# Fitting a minibinder to a helical face of glutamyl-tRNA amidotransferase

This site on bacterial glutamyl-tRNA amidotransferase poses a problem of mixed chemistry. Its helices display aromatic and aliphatic side chains among acidic, basic and neutral polar ones. A binder has to cover the oily patches without stranding the polar groups beside them away from water.

Target sequence: MLLDKIQTQMTQALKNRDAVRLETLRFLLSAIRYQAIDKYGAGSETKVTDDDVITVVKKQVKTHQEAIDLYQKAGRDDLAGRESQQLAILVTFLPAQMDDQKLRDLLSPIIKSGETDFGAAMGQAMKLVAGRASGERVSTLVTQMIKGK

Starting minibinder: MTVRERFRRFIRRNVGPVYPELADELLEEVEADPSLEDDPDAFSRFLLFSGLYRLKVIKGKAGEEDPDSEAYRQADAAVDRYKEAIVEWVAAQ

Predicted complex (target, then binder):
Amino acid sequence: MLLDKIQTQMTQALKNRDAVRLETLRFLLSAIRYQAIDKYGAGSETKVTDDDVITVVKKQVKTHQEAIDLYQKAGRDDLAGRESQQLAILVTFLPAQMDDQKLRDLLSPIIKSGETDFGAAMGQAMKLVAGRASGERVSTLVTQMIKGK
Amino acid sequence: MTVRERFRRFIRRNVGPVYPELADELLEEVEADPSLEDDPDAFSRFLLFSGLYRLKVIKGKAGEEDPDSEAYRQADAAVDRYKEAIVEWVAAQ
């Protein structure tokens, strides 16, 4: 369970006095708890799935990326550096991301099967990808591959 | 004015008018966390990774229900104003 892994790492961060990791994981757990209450009701932490955790991690990653941009525009590269450290911690909870060539190779059988409906192709593609590429990347490739037929 | 007092003012000004329950929750979380004591950078991170995050969740839910709704427009505007206020907050540090 990813939730258990996060909780274990937070306990270790406290013991090791790793302030950056501790703060990162505290914000992440707070966001997971908020989602769990919204989705399953109060006291429903045992219902949280790994997919729920991954969803929250992706949103936190996007927020950290936005923070890096804001701090750099404000001339605060020191704060952007801390954000980059927190971002690096968060991405360790995501599945390994697939490069473009592997993604094309994975998706090509869908197009070779003759599928031309975007919705059907996207459904099949997202199932095969299993979180190892963004929906935007998959959508772009599926669209290109359908048009190239 | 202390950083904590500036944080309270920020939340009341930028969250409270539209989402008063969220504002109360954010203020309570900060009051319960002494590790944020008088560190403007820690407050900046809280504004981003709790405050902005939760506003974006509200926006996302409203957009899923009806992207043409007043609720979505309100949340979208709240997110945009909050981001602008964050830039001002960072610049004032």
């Amino acid at each position: 369970m990813l939730l258990d892994k996060i909780q274990t790492q937070m306990t270790q961060a406290l013991k090791n006095r790793d302030a950056v990791r501790l703060e990162t994981l505290r914000f992440l757990l707070s966001a997971i708890r908020y989602q769990a209450i919204d989705k399953y009701g109060a006291g429903s932490e045992t219902k949280v799935t790994d997919d729920d955790v991954i969803t929250v991690v992706k949103k936190q990653v996007k927020t950290h990326q936005e923070a890096i941009d804001l701090y750099q525009k404000a001339g605060r590269d020191d704060l952007a550096g801390r954000e980059s450290q927190q971002l690096a911690i968060l991405v360790t909870f995501l599945p390994a991301q697939m490069d473009d060539q592997k993604l094309r190779d994975l998706l090509s059988p869908i197009i070779k099967s003759g599928e031309t409906d975007f919705g059907a192709a996207m459904g099949q593609a997202m199932k095969l990808v299993a979180g190892r590429a963004s929906g935007e990347r998959v959508s772009t490739l599926v669209t290109q591959m359908i048009k190239g037929k | 004015m202390t950083v904590r007092e500036r944080f309270r003012r920020f939340i009341r000004r930028n969250v409270g008018p539209v989402y008063p329950e969220l504002a109360d929750e954010l203020l309570e979380e900060v009051e319960a966390d002494p590790s944020l004591e008088d560190d403007p950078d820690a407050f900046s991170r809280f504004l981003l990774f709790s405050g902005l995050y939760r506003l974006k969740v509200i926006k996302g839910k409203a957009g899923e229900e009806d992207p043409d709704s007043e609720a979505y427009r309100q949340a979208d505007a709240a997110v945009d104003r909050y981001k602008e206020a964050i830039v001002e907050w960072v610049a004032a540090q």

All structures and outcomes here come from computational prediction, and none is an experimental measurement. The binder meets the target mainly through its third and fourth helices. Each candidate carries one or more binder substitutions and is compared with the template, the best design so far.

## 1. K56E

Binder K56, in helix 3, forms a salt bridge with target E66. Reversing its charge is predicted to be tolerated, and the template is unchanged. The glutamate sits near a like charge, while binder V87 gains contact with target K73 and A74. The original bridge may be worth little, as is common for exposed ion pairs.

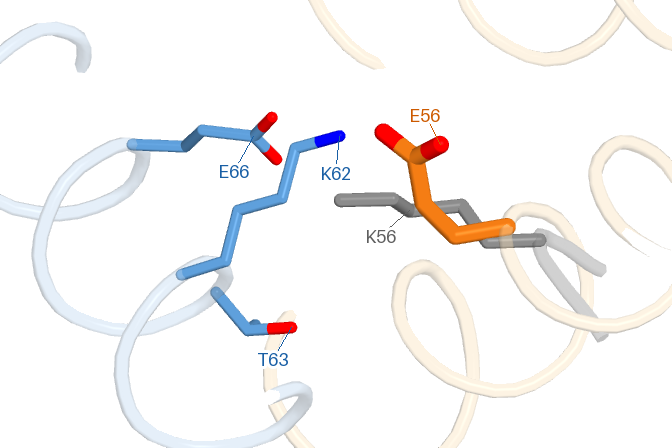
K56E near target K62, T63 and E66, with the old side chain gray, the new one orange and target residues blue. The close-ups each come from a single predicted structure, whose polar contacts are dashed; the text goes by what most predictions agree on, which may be fewer bonds.

## 2. Q93W

The binder's last residue, Q93, only grazes target R76. With tryptophan here, predicted affinity is about the same, so the substitution is not kept. The ring is just as peripheral, and probably buries too little surface to matter.

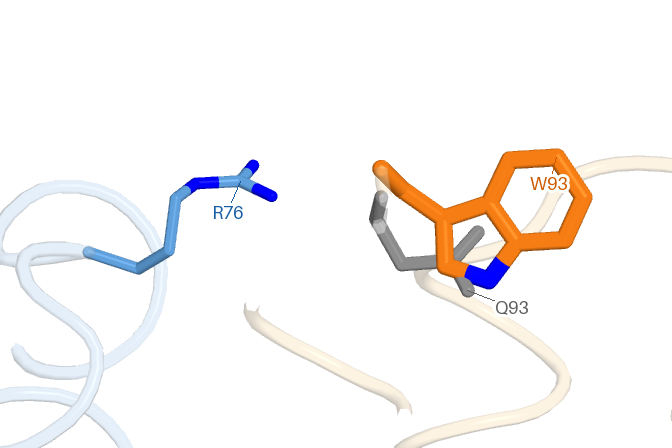
Q93W beside target R76.

## 3. R45S

Binder R45, in helix 3, makes a salt bridge with target E23 but also lies against the positively charged target R82. The serine candidate scores level with the template, which stays. Serine hydrogen-bonds to E23 and touches target F27. Keeping a polar partner for E23 while relieving repulsion may offset the lost bridge.

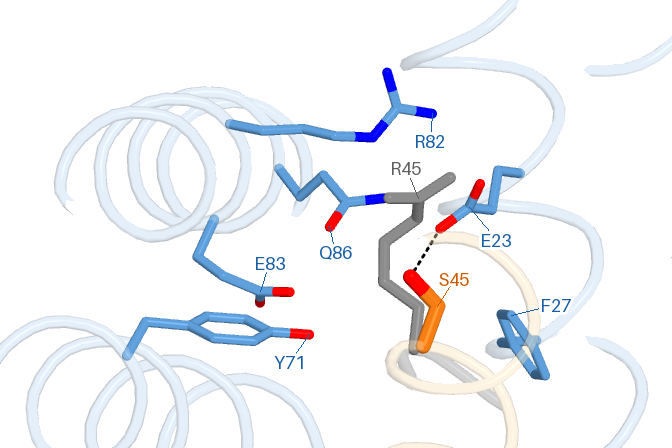
R45S with target E23, F27, Y71, R82, E83 and Q86.

## 4. V90P

Binder V90, in helix 4, rests against target Y71, A74 and R76. Proline is predicted to be damaging and is discarded. It keeps Y71 and makes a backbone hydrogen bond to R76, but loses A74. Reduced packing and proline's tendency to distort helices are both plausible causes.

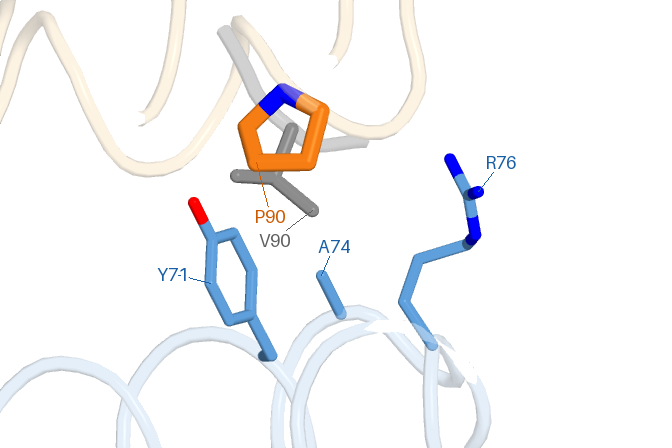
V90P with target Y71, A74 and R76.

## 5. Y53F

Binder Y53, in helix 3, contacts target A31 and K59. When its hydroxyl is removed, the modelled interaction gets stronger, and Y53F enters the template. Phenylalanine keeps both contacts and adds target Y34 and V56. Nearby, binder L48 shifts from target A67 and Y71 to T63. A wholly nonpolar ring probably settles better here, with no hydroxyl to strip of water.

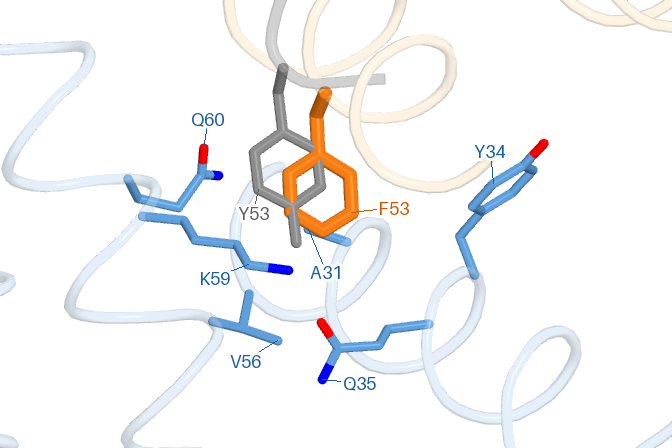
Y53F among target A31, Y34, Q35, V56, K59 and Q60.

## 6. F49G

Binder F49, in helix 3, spans target F27, T63, H64 and E83. Deleting the side chain leaves predicted affinity essentially unchanged, and the template keeps F49. Glycine only skims target F27 and Q60, while binder S44 reaches target Y71 and binder L48 regains target A67. Despite its extensive contacts, the ring seems to offer little net benefit, perhaps because it covers polar groups.

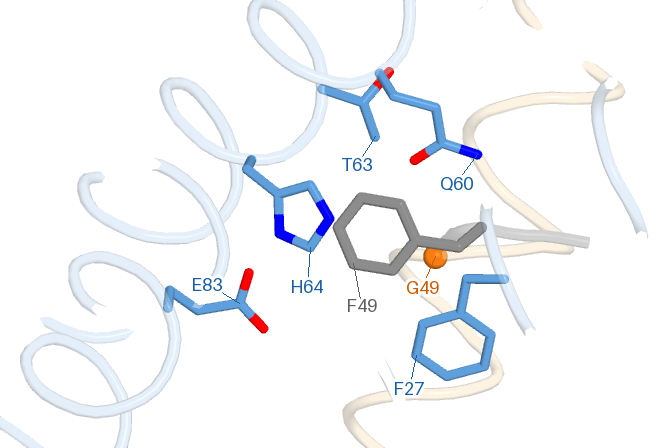
F49G with target F27, Q60, T63, H64 and E83.

## 7. F53W

Binder F53 nestles among target A31, Y34, V56 and K59. The tryptophan candidate scores far below the template and is dropped. Its ring retains A31 and Y34 but loses V56 and K59, and binder R45 and L48 also lose contacts. The pocket appears too tight for a larger aromatic group.

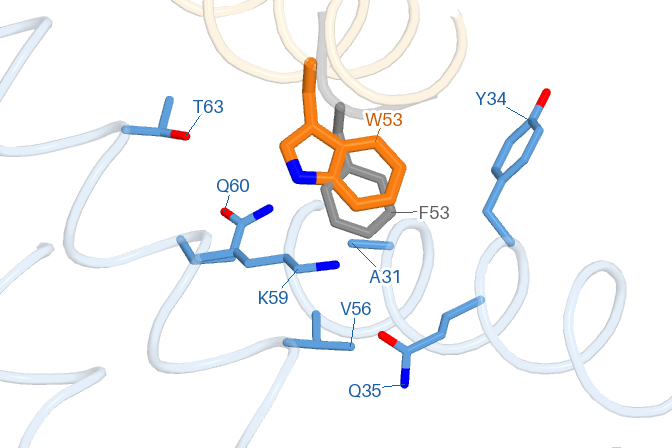
F53W among target A31, Y34, Q35, V56, K59, Q60 and T63.

## 8. R45M

In the current template, binder R45 touches target E23, F27 and R82, with a salt bridge to E23. Predicted affinity is lower with methionine, so arginine stays. Methionine lies against E23 and F27 but offers the carboxylate no good hydrogen-bond donor. Since serine is tolerated in the earlier template, polarity may matter more here than charge.

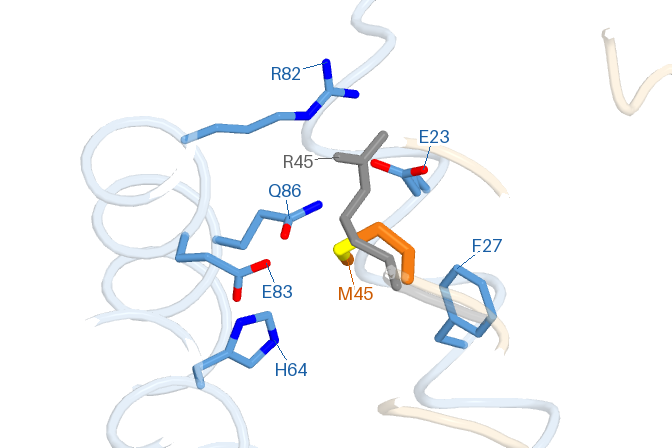
R45M with target E23, F27, H64, R82, E83 and Q86.

## 9. F46K, K56Q, K61G and V87I

On the binder, F46 touches target F27, K56 lies loosely by target T63 and E66, K61 pairs with target D38, and V87 meets target L70. The modelled interaction gets much weaker, and the set is rejected.

Binder K46 and I87 keep their predecessors' partners, and Q56 hydrogen-bonds to target E66. The D38 bridge disappears, and binder F53 loses target V56. Either loss could contribute, as could placing a charge against F27, but the effects cannot be separated.

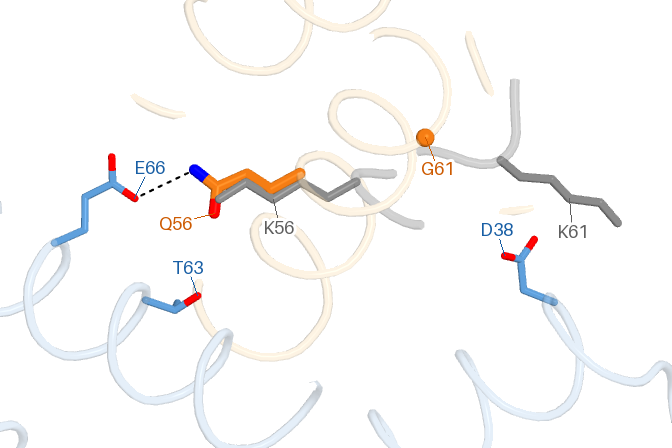
K56Q and K61G with target D38, T63 and E66.

## 10. L48V

Binder L48, in helix 3, leans on target T63. Shortening it to valine is predicted to be advantageous, and this candidate becomes the template. Valine contacts target A67 instead, while binder F49 gains target T24 and a backbone hydrogen bond to target Q60. Some other contacts lapse, but the smaller side chain may let the helix seat more comfortably.

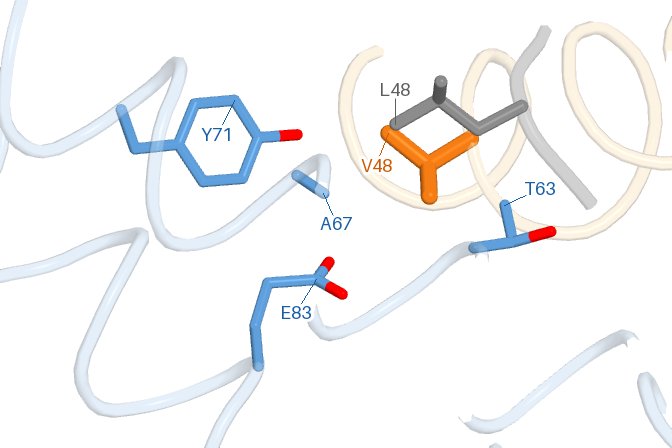
L48V with target T63, A67, Y71 and E83.

## 11. D41R, V48E, F53Y and V57L

Binder D41 forms a salt bridge with target R76, and binder V48 touches target A67. Binder F53 sits among target A31, V56, K59 and Q60, while binder V57 meets target Y34. The combination is predicted to be severely damaging and is set aside.

No reliable binding arrangement emerges, so new contacts cannot be read. Arginine facing R76 and a carboxylate at a nonpolar contact are chemical suspects, and the candidate also undoes the favorable Y53F.

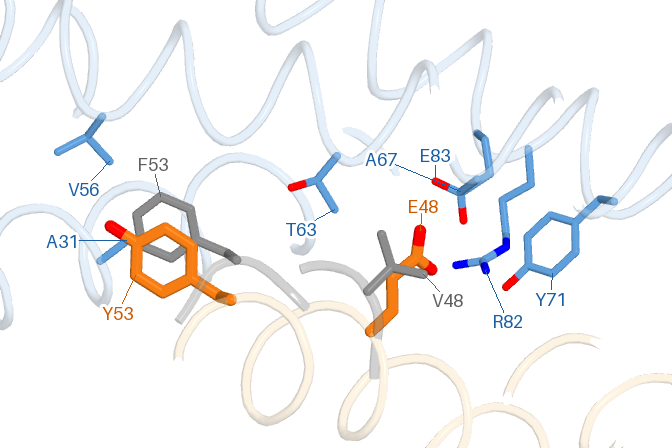
F53Y and V48E with target A31, V56, T63, A67, Y71, R82 and E83.

## 12. L47I, F49G, K56I and W89F

Binder L47 and W89 have no lasting contact with the target. Binder F49 touches target T24, F27, Q60 and H64, and binder K56 meets target T63 and pairs with target E66. Predicted affinity is far lower, so the template stands.

Isoleucine 56 keeps T63 without the bridge, glycine 49 makes only glancing contacts, and binder F53, R54 and V57 each lose a partner. Earlier single substitutions at 49 and 56 are tolerated, so disturbed packing within the binder at 47 or 89 is a possible, untested explanation.

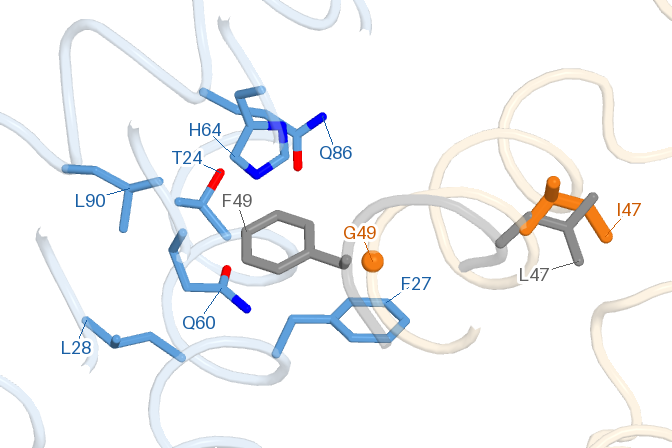
F49G and L47I with target T24, F27, L28, Q60, H64, Q86 and L90.

## 13. S35T, S44A, F49G and D76E

Binder S35, in a loop, hydrogen-bonds to target R26, and binder S44 brushes target Y71. Binder F49 has the contacts just described, while binder D76, in helix 4, has no persistent target partner. This candidate scores above the template and replaces it, carrying all four substitutions forward.

Binder T35 loses the hydrogen bond, A44 still brushes Y71, E76 stays off the interface, and G49 keeps the backbone hydrogen bond to target Q60. Binder R45, K56 and V57 gain packing against target F27, E66 and Q35, respectively. Removing the ring may allow a closer fit, but F49G alone is neutral in an earlier template, and no single substitution can be credited.

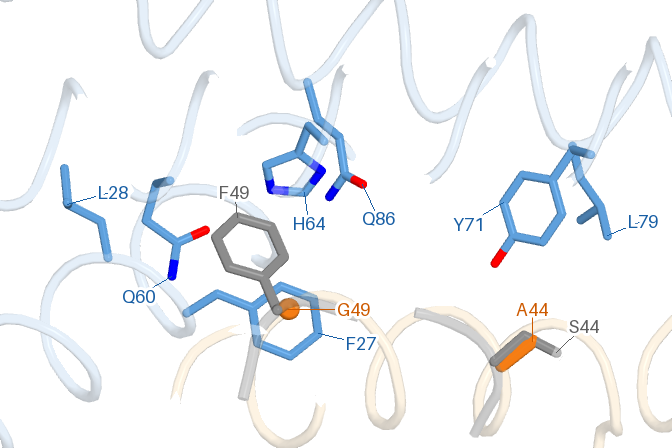
F49G and S44A with target F27, L28, Q60, H64, Y71, L79 and Q86.

## 14. V90W

Binder V90 now contacts target Y71, R76 and L79, with a backbone hydrogen bond to R76. Tryptophan makes the modelled interaction much weaker, and valine is retained. The ring touches Y71 and R76, but the L79 contact and the hydrogen bond are gone. Its bulk probably keeps the helix end from approaching closely.

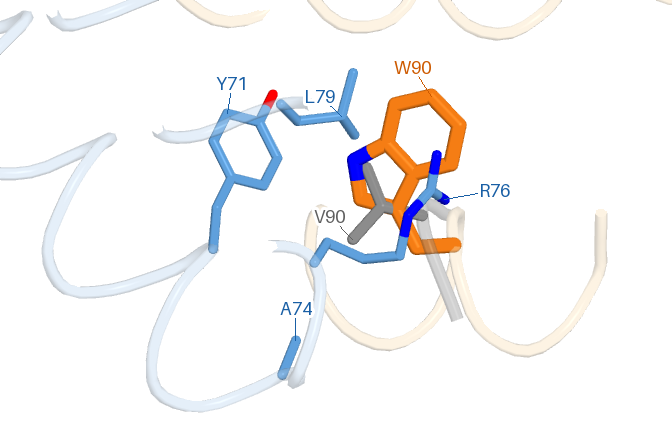
V90W with target Y71, A74, R76 and L79.

## 15. L52F, F53E, K56Q and Q93E

Binder L52 touches target T63, F53 occupies its pocket, K56 pairs with target E66, and Q93 grazes target R76. The candidate scores below the template and is not adopted.

Binder F52 reaches target T63 and E66, Q56 hydrogen-bonds to E66, and E93 remains marginal. Binder E53 keeps target Q60 and hydrogen-bonds to T63 but abandons target A31, V56 and K59, while binder V57 loses target Y34 and Q35. The vacated pocket is a likely cost, though it is not isolated here.

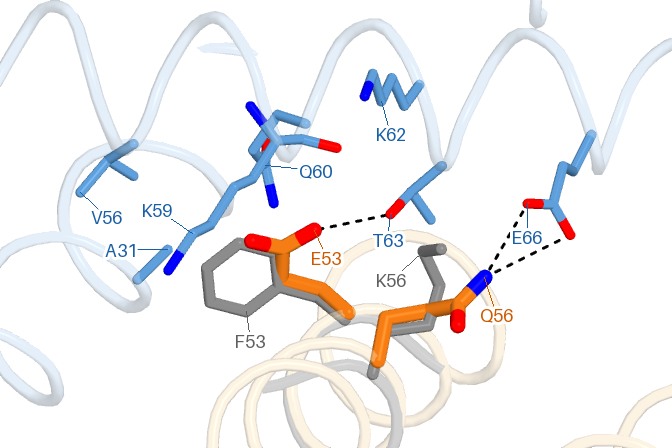
F53E and K56Q with target A31, V56, K59, Q60, K62, T63 and E66.

## What this target wants from a binder

The best design is candidate 13, which carries S35T, S44A, L48V, F49G, Y53F and D76E. Its predicted affinity is far higher than that of the starting design, and its interface is modelled with confidence.

Final minibinder: MTVRERFRRFIRRNVGPVYPELADELLEEVEADPTLEDDPDAFARFLVGSGLFRLKVIKGKAGEEDPDSEAYRQAEAAVDRYKEAIVEWVAAQ

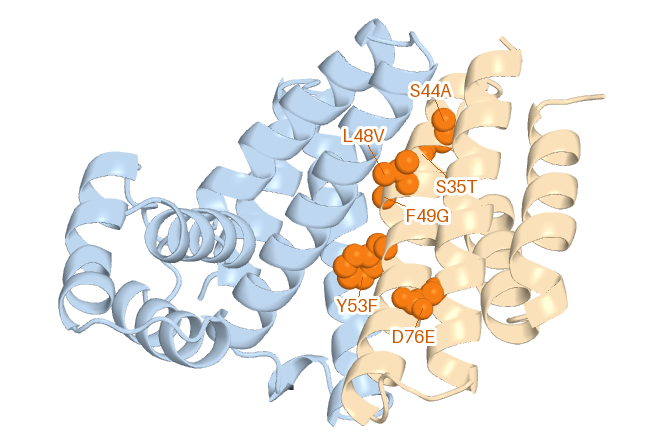
The final complex, with the target pale blue, the binder pale orange and side chains that differ from the start as orange spheres.

The predictions favor nonpolar side chains of the proper size: phenylalanine at binder position 53 against target A31, V56, K59 and Q60, valine at 48 against target A67, and valine at 90 against target Y71, R76 and L79. Binder position 49 needs no side chain, and position 45 seems to prefer a hydrogen-bond donor for target E23.

Binder F46 and V87 cover target F27 and L70, while binder D41 and K61 form salt bridges with target R76 and D38. These are changed only within unfavorable combinations, so keeping them is prudent but their individual value is unknown. Binder positions 56 and 93 look permissive in single substitutions.

The predictions argue against tryptophan at binder position 53 or 90, tyrosine at 53, proline at 90 and methionine at 45. On this surface, they favor a close fit over added bulk.